The target is tropinone reductase I from Pentapetalae, possibly just one domain of it: MAEAKINLGDRWSLKGLTALVTGGSRGIGHAIVEELARSGAVVHTCSRSQRDLHERLLEWESKGLKVTGSVCDLISRDEREKLMETVSSAFDGKLNILVSLAPY

The starting binder is a nanobody, numbered sequentially along its chain: QVQLQESGGGLVQAGGSLRLSCAASGSISRILRMGWYRQAPGKQRELVAAINSGGRTNYANSVKGRFTISRDNAANTVYLQMNSLKPEDTAVYYCNVDIITPTGIINNYWGQGTQVTVSS

Co-folded model of the target and the binder:
């Protein structure tokens, strides 16, 4: 799978693009998910907390934003590998934007 | 809550055919990927075939040309047509699916497995 990164400081339409934001249920990750989705991207995110993820997904749906999510502990190699399989499945193998936030 | 129902396994002579089915039911918005894995005694579980929502397929080298995966999106069902079966195809076959729930969470589910035994 080809991987692409786009500088988040640029403001332009992302319609038709796909994005993964790791750790998108809180803080900076949450803000990035919203900005990408408002710009037209289809976004996948992850969180260790199923409850937090569920609450964020309901919030984003209420705002009309196209976001999906999966539970993933980013410290686990097996779970990171499964996350990438999930993303490939969700985006038919095409990931345009990757925002990888450090867990610390 | 998603349930997978596997069927179609059994005993068959070498050179014969079997068709496996796996139907998904429950809280499902969309099924992204459906596939079959197998595990023979003493061996690791391996991918046999997978099919994505757009119909693109992926096969293990050992089954190419003999096995065909297909899906019926209206029935949430995946099939594995297994032709020219060999004794080395003997294994428990597991259905595996990636599903989007109505809340937008993507989860992966495994079936309970169905035994395929190919005798010489």
């Amino acid at each position: 799978m080809a991987e692409a990164k786009i500088n988040l400081g640029d403001r332009w339409s992302l319609k038709g693009l796909t994005a993964l934001v790791t750790g998108g249920s809180r803080g900076i990750g949450h803000a990035i998910v919203e900005e990408l989705a408002r710009s037209g991207a289809v976004v996948h995110t992850c969180s260790r907390s199923q409850r937090d993820l569920h609450e964020r997904l309901l919030e984003w749906e209420s705002k009309g934003l196209k976001v999906t999510g999966s539970v993933c502990d980013l410290i686990s190699r097996d779970e990171r590998e499964k996350l990438m399989e999930t993303v490939s499945s969700a985006f038919d193998g095409k990931l345009n934007i990757l925002v990888s936030l450090a867990p610390y | 809550q998603v349930q997978l129902q596997e069927s179609g396994g059994g005993l068959v002579q070498a050179g014969g055919s079997l068709r496996l089915s796996c139907a998904a039911s429950g809280s499902i918005s969309r099924i992204l990927r459906m596939g079959w894995y197998r595990q023979a005694p003493g061996k690791q579980r391996e991918l046999v075939a997978a099919i994505n929502s757009g119909g693109r397929t992926n096969y293990a080298n050992s089954v190419k040309g003999r096995f065909t995966i297909s899906r019926d999106n209206a029935a949430n069902t995946v099939y594995l047509q297994m032709n020219s079966l060999k004794p080395e195809d003997t294994a428990v076959y597991y259905c595996n699916v990636d599903i989007i729930t109505p809340t937008g969470i993507i989860n992966n589910y495994w079936g309970q497995g169905t035994q395929v035994t190919v005798s010489s």

The site combines a target strand (Val67 to Ser70), a helix carrying His54, Leu57 and Leu58, and another carrying Lys82, Glu85, Thr86 and Ser89, followed by a loop with Asp92. The binder's CDR3 pairs with the strand and touches both helices, CDR1 lies by Ser89, and CDR2 reaches Asp92. All structures and binding effects here come from a computer model, not from experiment.

## Step 1: Ile106Phe/Asn108Ser

Ile106Phe/Asn108Ser makes the modelled interaction much weaker. In the running best, CDR3's Ile106 packs against target His44, Thr68 and Thr86 and hydrogen-bonds to Gly69 backbone to backbone, while Asn108 rests on target Lys82. The variant cannot be placed reliably. An aromatic ring may be too bulky here, though either substitution could be responsible.

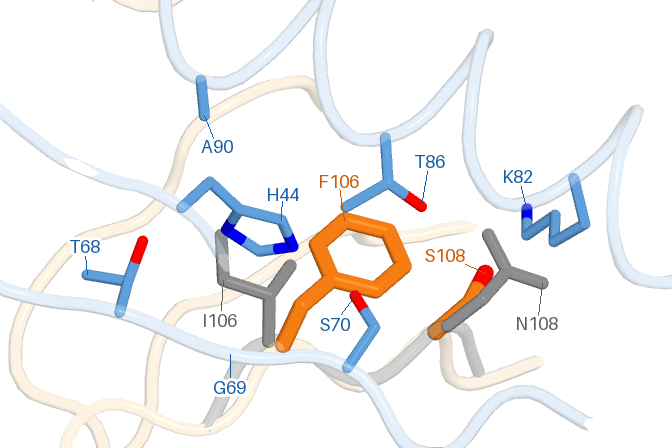
Ile106Phe/Asn108Ser near target His44, Lys82 and Thr86, with old side chains gray, new ones orange and target residues blue. These views use one predicted model apiece and draw its polar contacts as dashes; the discussion ignores those that don't recur across predictions.

## Step 2: Arg33Tyr/Asp98Glu

Arg33Tyr/Asp98Glu is predicted to be very damaging. CDR1's Arg33 lies against target Ser89, and CDR3's Asp98 hydrogen-bonds to that serine and forms a salt bridge with target Lys82. Glutamate keeps the charge but reaches farther, perhaps too far. With two changes and no dependable pose, that remains a guess.

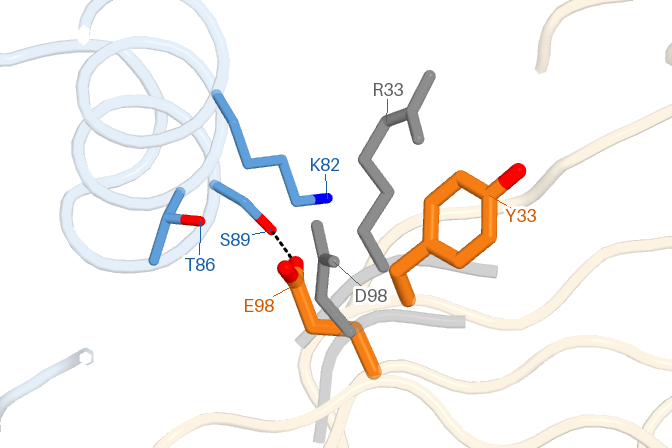
Arg33Tyr/Asp98Glu beside target Lys82, Thr86 and Ser89.

## Step 3: Asp98Pro

Asp98Pro is predicted to be tolerated, though without a gain, so the running best stays. Proline gives up the salt bridge and simply packs against target Ser89. Binder Asn108 trades target Lys82 for a hydrogen bond to Thr86, and binder Trp110 meets target Glu85, which may compensate.

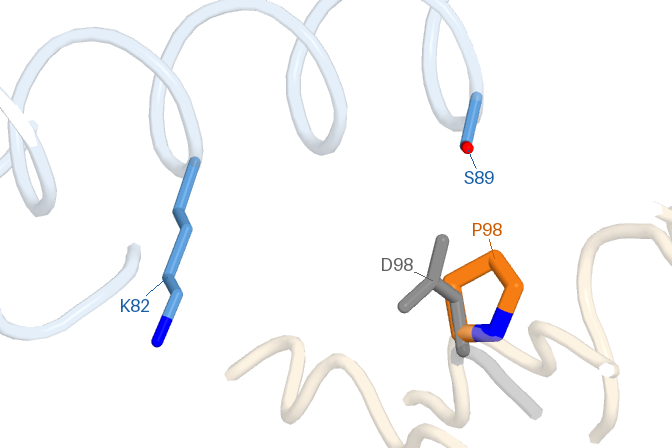
Asp98Pro with target Lys82 and Ser89.

## Step 4: Arg56Ile/Thr103Ile

With Arg56Ile/Thr103Ile, the modelled interaction hardly changes, and neither substitution is kept. CDR2 position 56 loses its salt bridge and hydrogen bond to target Asp92, while CDR3 position 103 moves from target His54 to Leu57 and Leu58. Hydrophobic packing may offset the polar loss, or both may matter little.

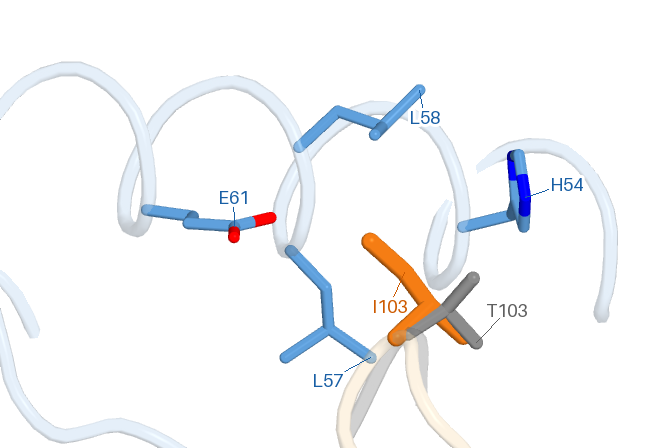
Thr103Ile among target His54, Leu57 and Leu58.

## Step 5: Asp98Glu/Ile106Leu

Asp98Glu/Ile106Leu is expected to reduce affinity sharply. Both substitutions look conservative, yet the model finds no convincing arrangement to replace the contacts with target Lys82, His44 and Thr86. Glu98 also appears in step 2 and is a suspect, but leucine's different branching could equally spoil the fit.

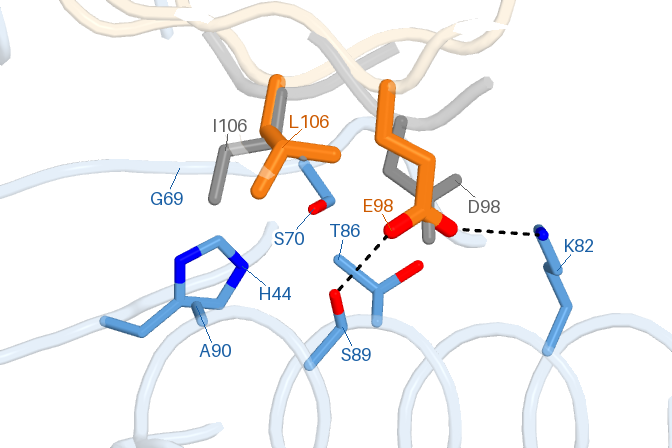
Asp98Glu/Ile106Leu near target His44, Lys82 and Thr86.

## Step 6: Ile106Arg

Ile106Arg alone leaves the nanobody far less likely to bind, by the model, and its position uncertain. Isoleucine fits between target His44, Thr68 and Thr86, where a long, charged side chain probably finds neither room nor an acidic partner.

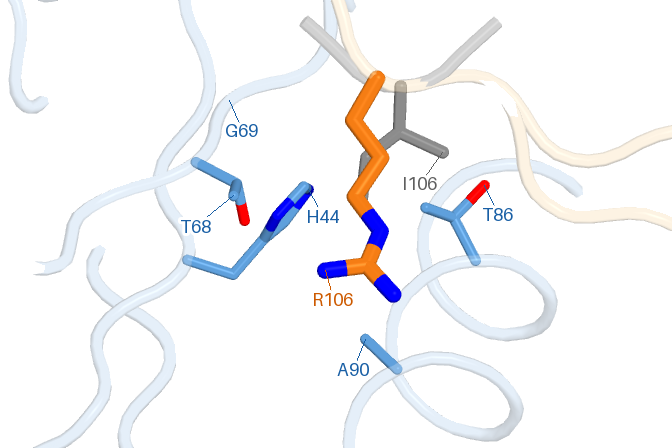
Ile106Arg with target His44, Thr68 and Thr86.

## Step 7: Leu32Trp

The modelled interaction gets weaker with Leu32Trp. CDR1's leucine only grazes target Ser89 and Ala90, whereas tryptophan packs against Ala90, and binder Thr103 picks up target Leu58. These added contacts do not explain the decline.

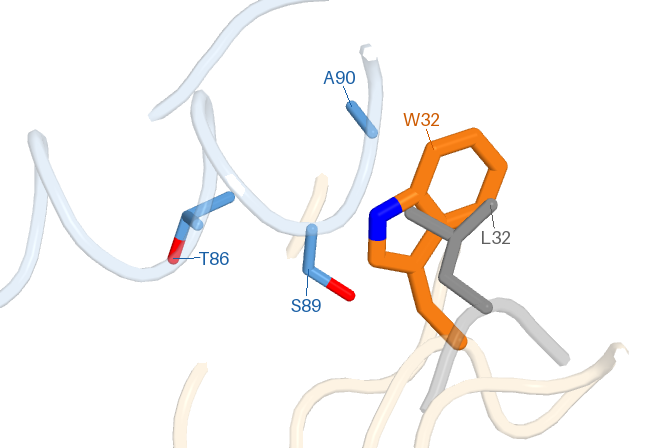
Leu32Trp beside target Ser89 and Ala90.

## Step 8: Leu32Pro/Asn52Asp

Leu32Pro/Asn52Asp is predicted to be damaging, with no clear binding geometry. CDR2's Asn52 hydrogen-bonds to target Asp92, so aspartate would set two negative charges together. Proline could also distort CDR1, and the effects cannot be separated.

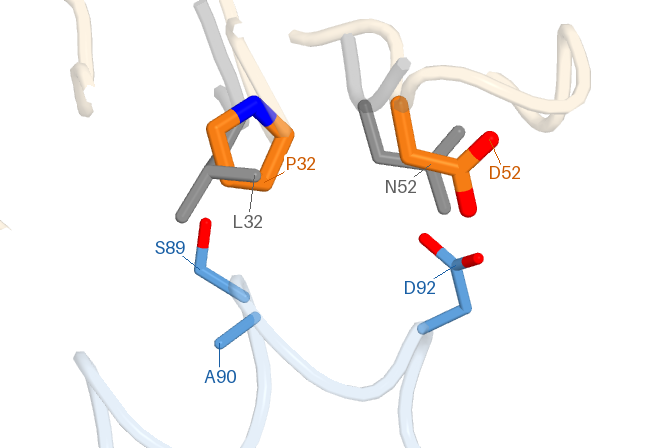
Leu32Pro/Asn52Asp near target Ser89, Ala90 and Asp92.

## Step 9: Ile105Asn

A large drop in affinity is expected from Ile105Asn. CDR3's Ile105 packs against target His54 and Leu57, and the variant has no trustworthy pose. A polar amide is presumably a poor cover for this largely nonpolar patch.

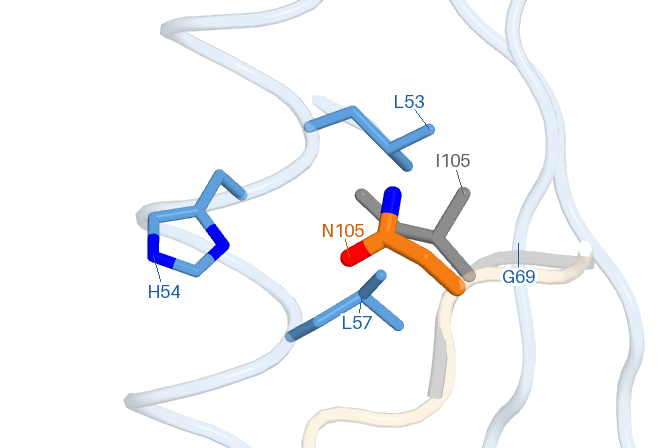
Ile105Asn facing target Leu53, His54 and Leu57.

## Step 10: Arg33Gly/Arg56Pro

Arg33Gly/Arg56Pro greatly weakens the modelled interaction. It removes the side chains that meet target Ser89 and Asp92, and the complex becomes ill-defined. Since step 4 tolerates losing Arg56, altered backbone flexibility or the loss of Arg33 may matter more.

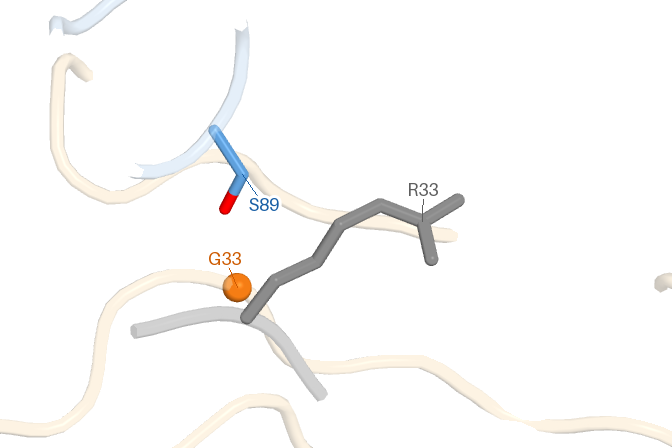
Arg33Gly next to target Ser89.

## Step 11: Arg56Lys/Ile105Asp

By the model, Arg56Lys/Ile105Asp is much less likely to bind, and no reliable pose emerges. Lysine preserves the positive charge near target Asp92, but aspartate brings a charge to the patch around target Leu57. Step 9 makes Asp105 the likelier cause.

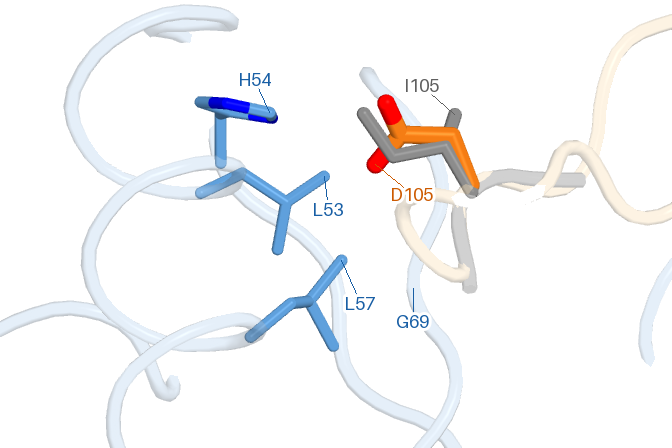
Ile105Asp, overlaid on the earlier design's pose, with target Leu53, His54 and Leu57.

## Step 12: Leu32Tyr/Gly104Trp

Leu32Tyr/Gly104Trp is expected to reduce affinity. CDR3's Gly104 makes a backbone hydrogen bond with target Gly69, a close approach that tryptophan might obstruct. The placement is uncertain, however, and an aromatic at binder position 32 is already unfavorable in step 7.

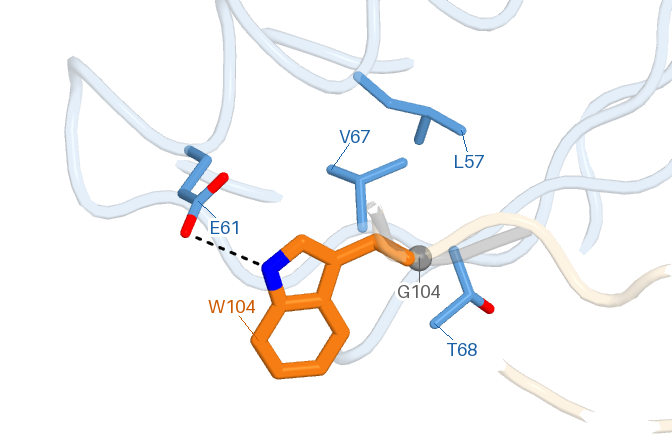
Gly104Trp near target Leu57, Glu61 and Val67.

## Step 13: Gly104Thr/Ile106Ser

The prediction for Gly104Thr/Ile106Ser is severe damage, without a credible pose. Both binder positions pair with the backbone of target Gly69. Threonine may strain a conformation that glycine allows, while serine offers little to pack against target His44 and Thr86.

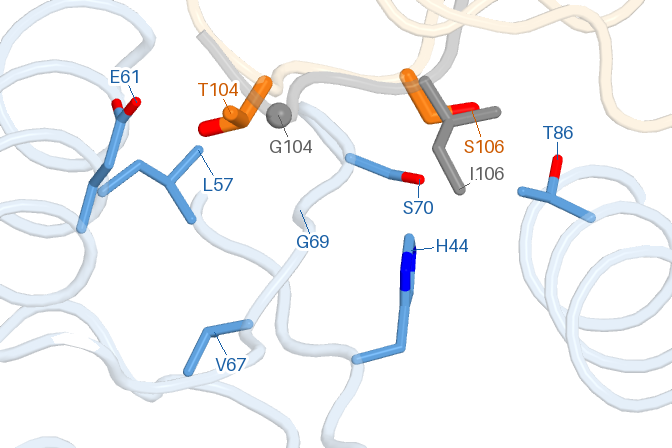
Gly104Thr/Ile106Ser around target His44, Gly69 and Thr86.

## Step 14: Ile105Leu

Ile105Leu makes the modelled interaction much stronger and becomes the running best. The side chain exchanges target His54 for Leu53 while keeping Leu57. Leucine branches farther from the backbone, which plausibly seats it better between the two target leucines. Elsewhere, binder Arg33 gains a salt bridge to target Glu85 but approaches the like-charged Lys82, and binder Arg56 loses its salt bridge to target Asp92.

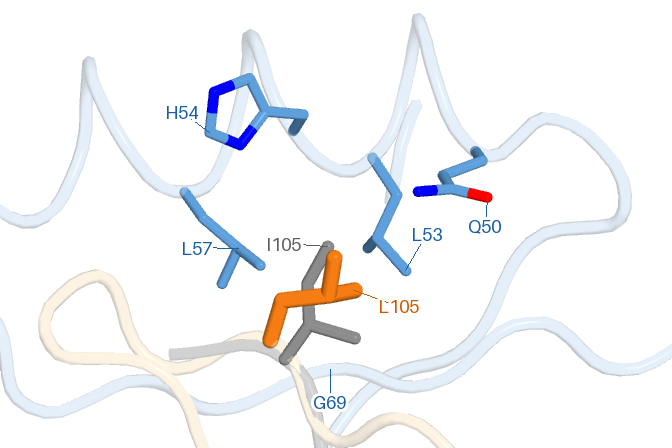
Ile105Leu with target Leu53, His54 and Leu57.

## Step 15: Thr103Trp/Ile106Asn

Against the new running best, Thr103Trp/Ile106Asn is predicted to be damaging. Trp103 keeps target Leu58 and adds packing and a hydrogen bond at His54. Asn106 retains the backbone pairing and hydrogen-bonds to target Ser70, but leaves His44. Losing that packing may outweigh the new bonds, although binder Arg33 also loses target Ser89, and neither substitution is isolated.

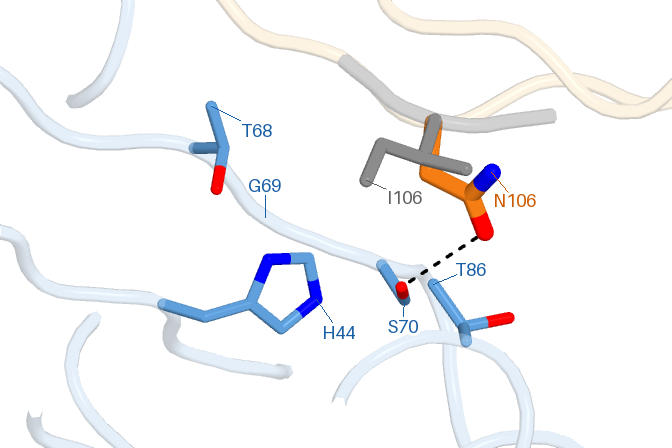
Ile106Asn among target His44, Gly69, Ser70 and Thr86.

## Step 16: Asn96Asp/Asp98Asn

Asn96Asp/Asp98Asn is expected to enhance affinity, and both substitutions carry forward. CDR3 position 96, previously just brushing target Lys82, now forms a salt bridge with it. Asn98 swaps its own bridge for a hydrogen bond to the lysine and loses target Thr86, while binder Asn108 also hydrogen-bonds to Lys82. Together they seem to surround the charge more effectively.

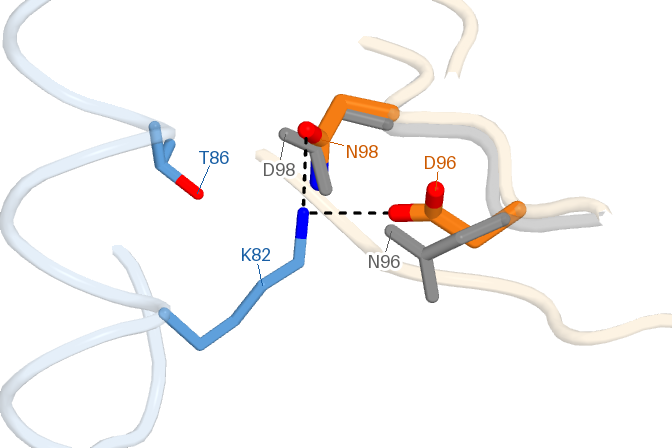
Asn96Asp/Asp98Asn with target Lys82 and Thr86.

## Step 17: Arg33Ser/Asn98Asp

Arg33Ser/Asn98Asp is predicted to be advantageous and gives the next running best. Serine forfeits the salt bridge to target Glu85 but removes a positive charge near Lys82. The restored Asp98 joins Asp96 in bridging that lysine and hydrogen-bonds to target Thr86, despite the nearby acidic Glu85. Binder Arg45 and Ala50 gain contacts with target Asp78 and Glu85, respectively. Better charge matching and a closer fit may both contribute.

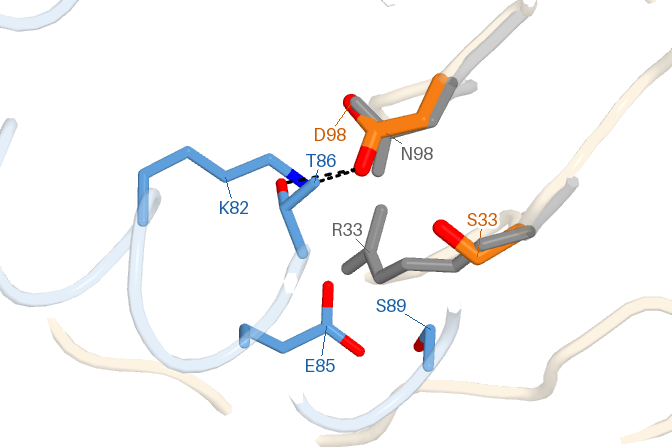
Arg33Ser/Asn98Asp near target Lys82, Glu85, Thr86 and Ser89.

## Step 18: Ser33Asn

With Ser33Asn, the design is far less likely to bind, by the model. Serine scarcely reaches target Glu85 and Ser89, while asparagine hydrogen-bonds to Ser89, and binder Arg30 gains a salt bridge to target Asp92. However, framework Tyr37 and Gln44 lose target Lys82 and Arg77, respectively. The nanobody may be tilting toward CDR1 at the framework's expense.

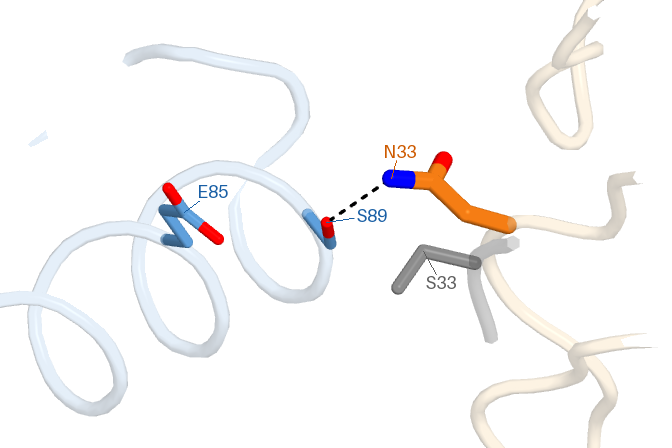
Ser33Asn beside target Glu85 and Ser89.

## What this target wants

The overall best comes from step 17. It carries Arg33Ser/Asn96Asp/Ile105Leu, has a confidently modelled interface and is predicted to bind much more strongly than the start: QVQLQESGGGLVQAGGSLRLSCAASGSISRILSMGWYRQAPGKQRELVAAINSGGRTNYANSVKGRFTISRDNAANTVYLQMNSLKPEDTAVYYCDVDIITPTGLINNYWGQGTQVTVSS

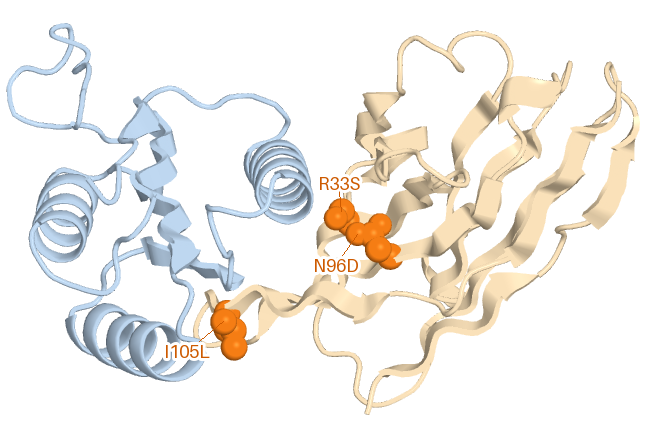
The final complex, target pale blue and binder pale orange, with side chains that differ from the start as orange spheres.

The predictions favor a CDR3 that pairs with the backbone of target Gly69 through Gly104 and Ile106. They favor leucine at binder position 105, against target Leu53 and Leu57, and isoleucine at 106, against target His44 and Thr86. Target Lys82 is best served by aspartates at binder positions 96 and 98, although 98 can accept a neutral residue. Alongside those acids, a small serine at 33 is preferred, with the framework touching target Arg77, Asp78, Lys82 and Glu85. CDR2's Asn52 and Arg56 meet target Asp92, though the arginine appears replaceable.

The predictions argue against polar or charged residues at binder position 105, arginine at 106, tryptophan at 32 and asparagine at 33. Replacing Gly104, or placing glutamate at 98 or aspartate at 52, also looks risky, but these substitutions appear only in pairs.